# Tuning a minibinder against a DUF771 protein

A lone tyrosine sits just ahead of a glycine-rich loop in our target, a DUF771 domain-containing protein from Lactobacillaceae. The binder is a helical miniprotein of 78 residues.

Target sequence: MSVLLEILKSATPAERQEAAKMLKPYLTVEEKPQKPLRFLSTKEFKARLPRQKNEAWIRDVLLEREPILKQWVYGLHGGKGVKVRFDPAAVDWVLEHRHEIDWRG

Starting binder: SAKEPIRRKAEALRDAADGDNRARNEASNAIFDALEDEDAGFPASMRAELLSIASRINKGKESKKDLADELLDILKKY

Every structure and outcome here is computed, with each mutation's effect inferred from a predicted interface rather than measured. Each candidate is made from the best design so far, called the template, and compared with it. The first template is the starting binder, which has no reliable placement on the target. Residues belong to the binder unless marked as the target's.

## Candidate 1

Q: Does A44→R, in helix 3, leave binding intact?

A: Yes, predicted binding is essentially untouched. A long, positive side chain replaces a methyl group, but neither version settles on the target, so there are no contacts to compare. The template stays.

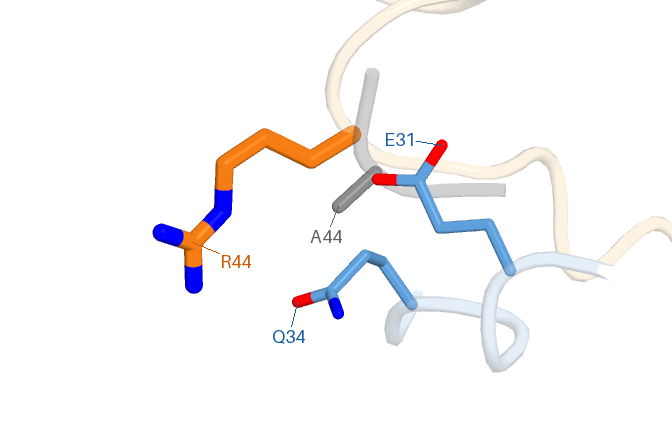
A44→R near target E31 and Q34, with the old side chain in gray, the new one in orange and target residues in blue. Each close-up shows one of several predicted models, with close polar atoms joined by dashes; some don't hold up in repeat predictions, and the text doesn't count them.

## Candidate 2

Q: Which direction does binding move with E38→S, in the loop after helix 2?

A: Nowhere; the prediction stays about flat. Trading a negative charge for a small hydroxyl group leaves the binder's placement uncertain, and the mutation is not kept.

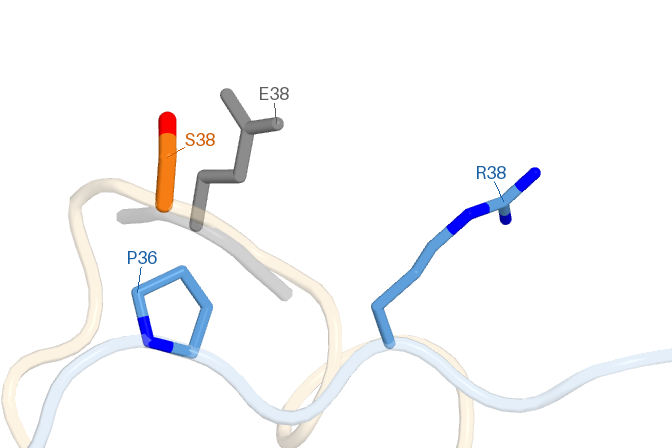
E38→S with target P36 and R38.

## Candidate 3

Q: Does F32→Y, in helix 2, favour or disfavour binding?

A: It disfavours binding in the prediction. Tyrosine adds only a hydroxyl to the ring, which could be costly if that tip needs to be buried. With neither version docked convincingly, this remains a guess. F32 stays.

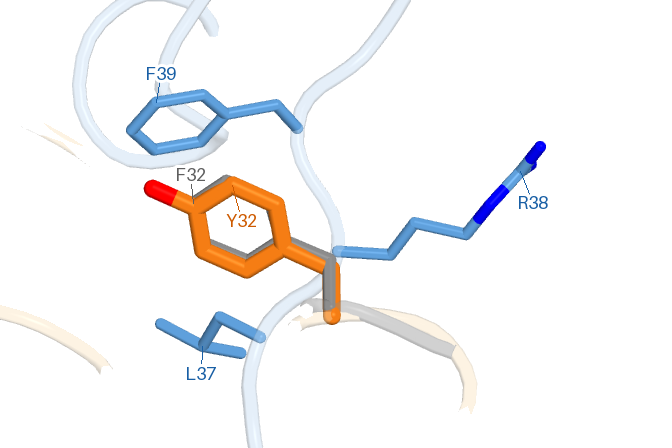
F32→Y with target L37, R38 and F39, the old binder overlaid on the new pose.

## Candidate 4

Q: Do P43→T, in the loop before helix 3, and E49→D, within that helix, damage the interface?

A: No, they are predicted to benefit binding, and the binder now takes a well-defined position. T43 rests against target E31 and hydrogen-bonds to it, which a proline side chain cannot do. D49 makes no lasting contact with the target. Threonine is the more visible contributor, but the mutations arrive together and share the credit. Both enter the template.

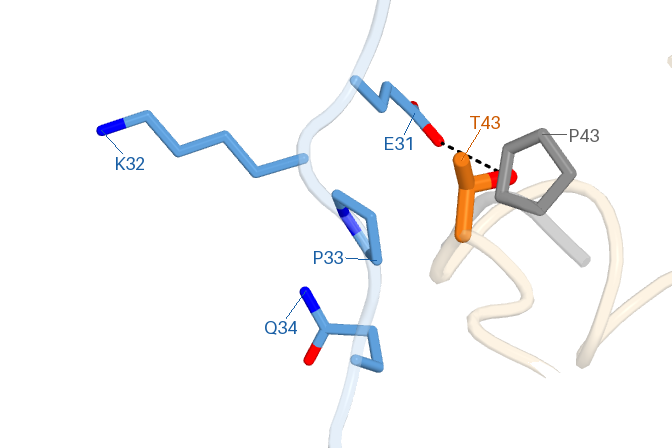
P43→T with target E31, K32, P33 and Q34.

## Candidate 5

Q: Does binding survive E36→Y, in helix 2, unharmed?

A: No, predicted binding is impaired. E36 lies against target F39 and hydrogen-bonds to its backbone, whereas the tyrosine version has no dependable placement. A rigid ring probably cannot reproduce the reach and hydrogen bonding of the flexible glutamate. E36 is retained.

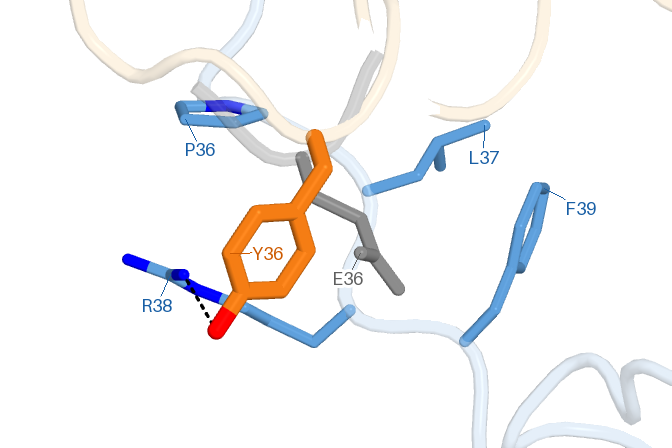
E36→Y with target P36, L37, R38 and F39.

## Candidate 6

Q: Which way does binding move with T43→P in the loop and L51→K in helix 3?

A: Downward, by prediction, and the docking becomes uncertain. Proline removes the hydroxyl available to target E31. Lysine puts a charge where L51 nestles against target L37 and Y74, a greasy surface. Either change could be responsible, and neither is kept.

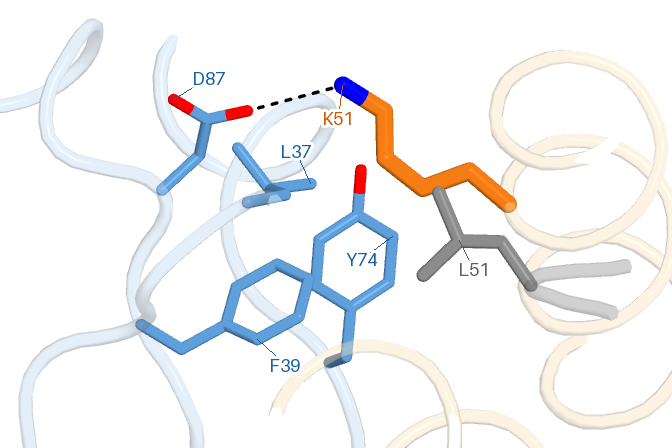
L51→K with target L37, F39, Y74 and D87.

## Candidate 7

Q: Is S45→E, early in helix 3, favourable or unfavourable for binding?

A: It is predicted to be unfavourable. S45 hydrogen-bonds to target E31 through both its backbone and its side chain. With glutamate, the binder loses its settled position, plausibly because a larger, negative side chain now faces another acid. The template keeps serine.

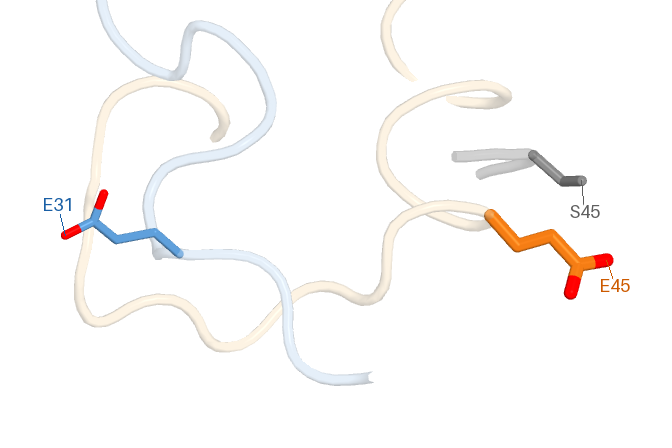
S45→E with target E31.

## Candidate 8

Q: Does F32→E, in helix 2, damage the interface?

A: Yes, predicted binding suffers badly. In the current template, F32 sits against target F39, Y74 and R85. Glutamate might seem a partner for the arginine, yet no reliable complex forms. Losing the ring and placing a charge beside aromatic side chains probably outweighs any attraction. The mutation is dropped.

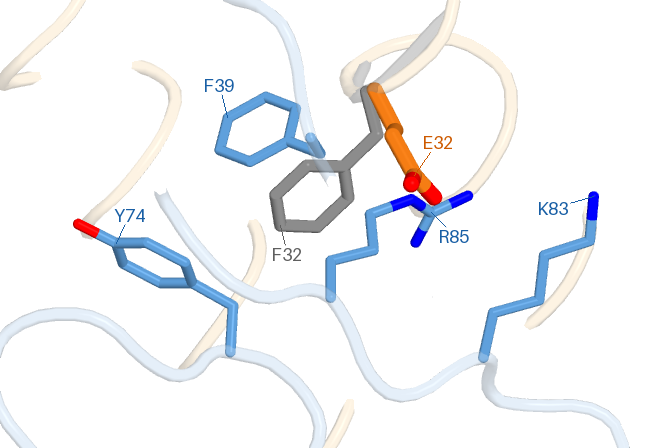
F32→E with target F39, Y74, K83 and R85, the variant overlaid on the earlier design's pose.

## Candidate 9

Q: Do F32→T and L35→E, both in helix 2, leave binding intact?

A: No, they severely impair modelled binding and leave the placement unresolved. L35 normally leans on target L37 while their backbones hydrogen-bond. Glutamate brings charge to that nonpolar contact, and threonine is too short to replace the F32 ring. The harm cannot be divided between them, and both are discarded.

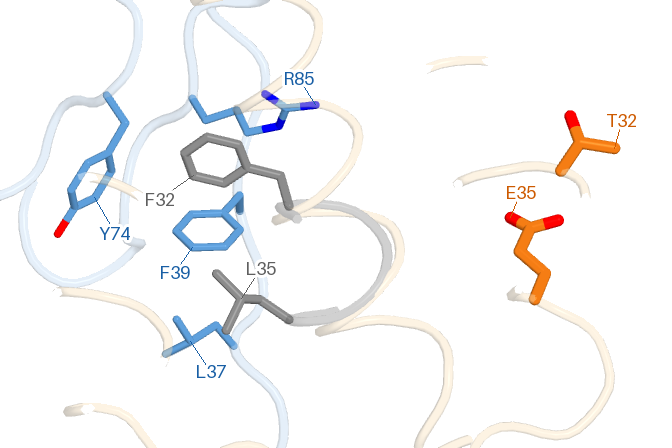
F32→T and L35→E with target L37, F39, Y74 and R85, the variant overlaid on the earlier design's pose.

## Candidate 10

Q: Where does binding go with N25→Q in helix 2 and E38→D in the following loop?

A: Nowhere much; the prediction is roughly level. Q25 preserves the hydrogen bond to target K80's backbone and the contact with target V82, though not with target G81. D38 keeps the salt bridge to target R38. Elsewhere, D33 pairs with target R85 and N58 leaves target V82. Each swap conserves its functional group, which may explain the tolerance. The template is unchanged.

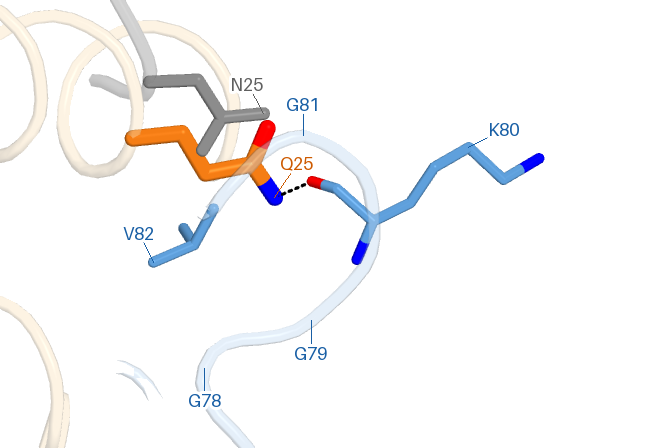
N25→Q with target G78, G79, K80, G81 and V82.

## Candidate 11

Q: Do F32→R and L35→I, in helix 2, favour or disfavour binding?

A: They strongly disfavour predicted binding, and the binder no longer docks convincingly. Arginine brings a positive charge toward target R85, where the phenyl ring used to fit. Isoleucine remains greasy but branches closer to the backbone, perhaps fitting target L37 less well. Neither effect is isolated, and neither mutation is kept.

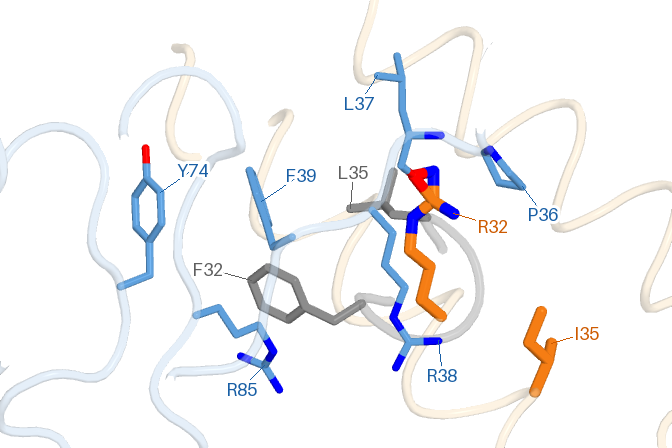
F32→R and L35→I with target P36, L37, R38, F39, Y74 and R85.

## Candidate 12

Q: Does L35→A, alone in helix 2, harm the interface?

A: Yes, binding is expected to suffer, and the placement becomes uncertain. Alanine suits a helix and could still offer the backbone hydrogen bond to target L37. The loss therefore suggests that leucine's side chain matters in its own right. L35 remains.

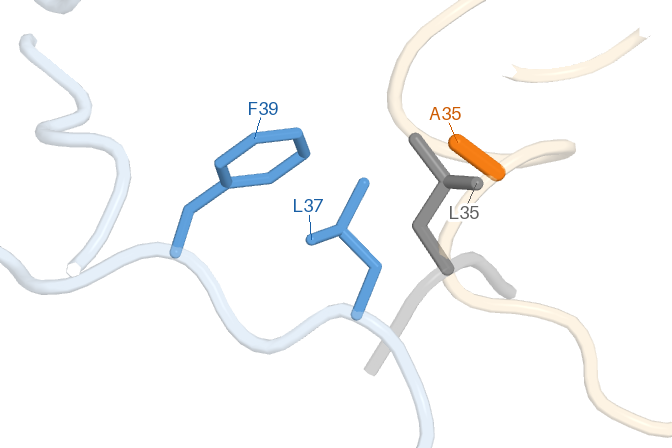
L35→A with target L37 and F39.

## Candidate 13

Q: Does R47→Q, in helix 3, leave binding intact?

A: Yes, and it greatly improves the prediction. Like arginine, glutamine hydrogen-bonds to target K35's backbone and touches target L37, but it gives up contact with target Q34. Elsewhere, N25 leaves target G81, N58 leaves target V82, and E36 loses its hydrogen bond to target F39.

These losses do not explain the gain. One possibility is that a neutral amide sits more comfortably than a positive charge beside this lysine-rich stretch of the target. Q47 joins the template.

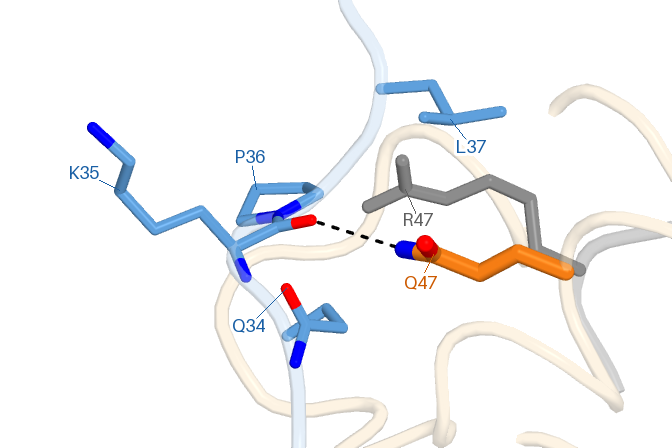
R47→Q with target Q34, K35, P36 and L37.

## Candidate 14

Q: Which direction does binding take with L35→V, in helix 2?

A: Sharply downward in the prediction. Valine retains both the backbone hydrogen bond and the contact with target L37, while N58 loses touch with target G75. So little visible change hardly accounts for the drop. Like alanine, valine may lack the shape to fill leucine's space, and it is also less suited to a helix. Leucine stays.

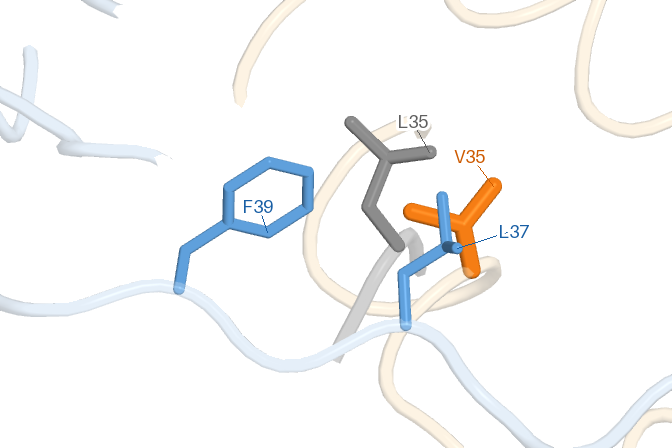
L35→V with target L37 and F39.

## Candidate 15

Q: Does F32→G, in helix 2, work for or against binding?

A: Against it, according to the prediction, although the binder stays docked. The ring's contacts with target F39, Y74 and R85 vanish, and N58 leaves target G75. The backbones of G32 and N29 now hydrogen-bond to target R85, D33 forms a salt bridge with it, and N29 bonds to target K83's backbone. These polar gains apparently cannot repay the lost aromatic packing, so F32 is kept.

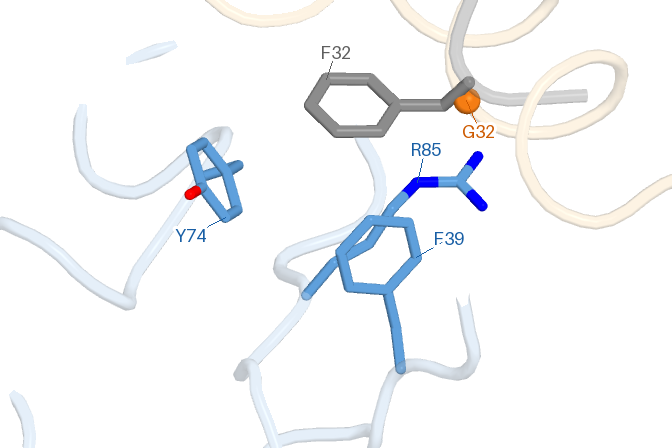
F32→G with target F39, Y74 and R85.

## Candidate 16

Q: Do D37→A, in the loop after helix 2, and A44→D, in helix 3, damage the interface?

A: Yes, modelled binding suffers greatly. Position 37 still only grazes target P36, and position 44 still meets target Q34. N58 leaves target G75, but N25 gains a hydrogen bond to target G78's backbone, and D33 and E36 engage target R85.

The contacts offer no clear explanation. Moving a negative charge toward the target's acidic E30 and E31 might contribute, but neither mutation is tested alone. Both are set aside.

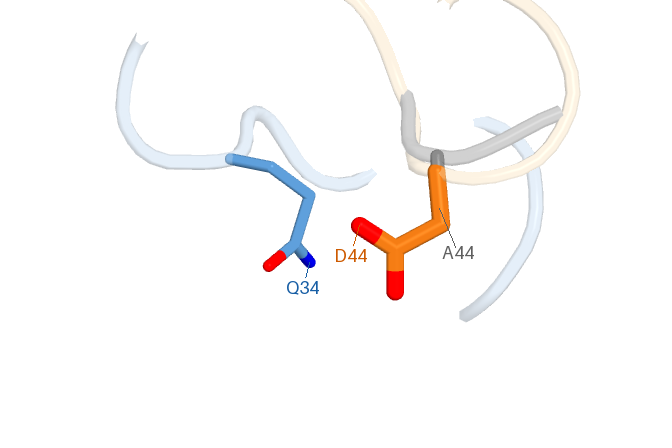
A44→D with target Q34.

## Candidate 17

Q: Does binding hold up with S28→V, in helix 2?

A: Yes, and it is predicted to improve greatly. Serine has no lasting target contact, and valine only brushes target Y74. Around it, N25 meets target G78, while N29 rests on target V82 and hydrogen-bonds to target K83's backbone. N25 loses its bond to target K80, L51 leaves target Y74, and N58 leaves target G75.

Valine's light touch seems too little to explain the gain alone; a nonpolar group here may help reseat helix 2 along the target loop. V28 enters the template.

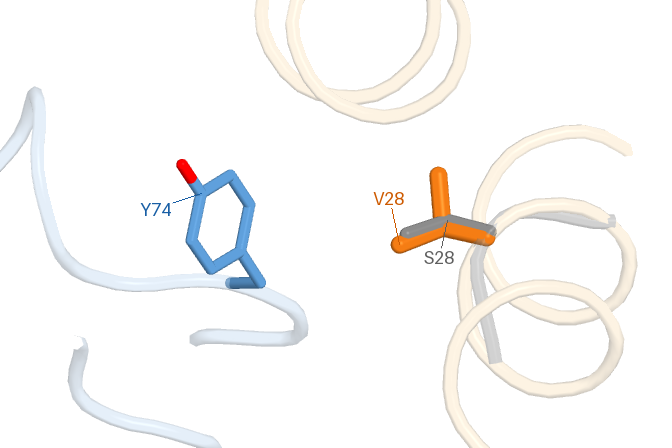
S28→V with target Y74, the old binder overlaid on the new pose.

## Candidate 18

Q: Which way does binding move with L35→M in helix 2 and S45→Y in helix 3?

A: Steeply downward, by prediction. Methionine preserves the backbone bond and packing with target L37, and tyrosine touches target E30 as serine does in this template. V28 presses closer to target Y74, while E36 leaves target F39. The contacts reveal no clear culprit, though both positions have already resisted changes in size or shape. Neither mutation is kept.

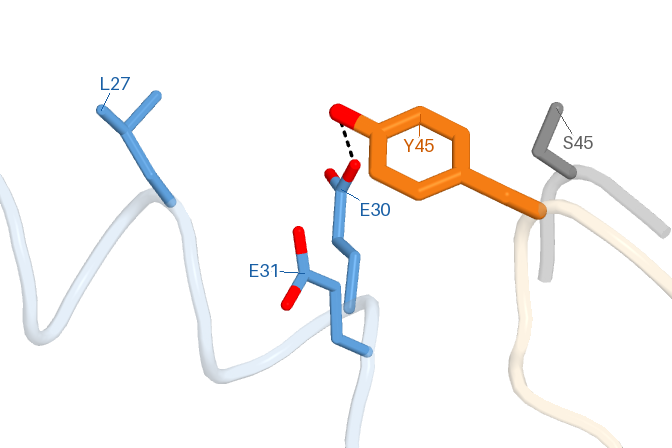
S45→Y with target L27, E30 and E31.

## What this target wants

The best design is candidate 17, carrying S28→V, P43→T, R47→Q and E49→D. It has a confidently modelled interface and far better predicted binding than the starting binder.

Final binder: SAKEPIRRKAEALRDAADGDNRARNEAVNAIFDALEDEDAGFTASMQADLLSIASRINKGKESKKDLADELLDILKKY

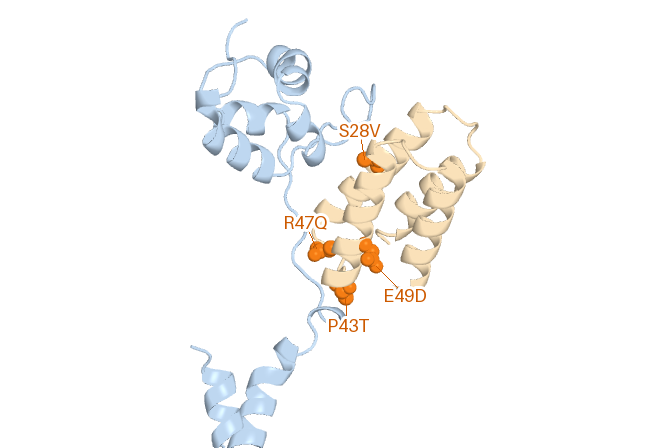
The final complex, with the target in pale blue, the binder in pale orange and side chains that differ from the start as orange spheres.

The predictions favour a nonpolar centre: F32 against target F39, Y74 and R85, L35 against target L37, and L51 against target F39. Every candidate that replaces F32 or L35 fares worse, even with a similar side chain. Nearby, valine is preferred to serine at position 28.

Along the target's 30–37 stretch, the predictions favour neutral side chains of modest size. T43, A44 and S45 meet target E31, Q34 and E30 respectively, and Q47 bonds to target K35's backbone in preference to arginine. The backbones of F42 and L35 pair with those of target Q34 and L37.

Polar residues complete the modelled interface. R22, N29 and N58 hydrogen-bond to the target backbone in and around the glycine-rich loop, where N25 also rests. D33 forms salt bridges with target K83 and R85, and E36 with target R85. Of these positions, only 25 and 36 are varied, so the others' importance is inferred from the structure.

The predictions argue against charge in the nonpolar centre, a ring at position 36, and acidic or bulky replacements for S45. They also warn against trading the close fit of F32 for extra hydrogen bonds.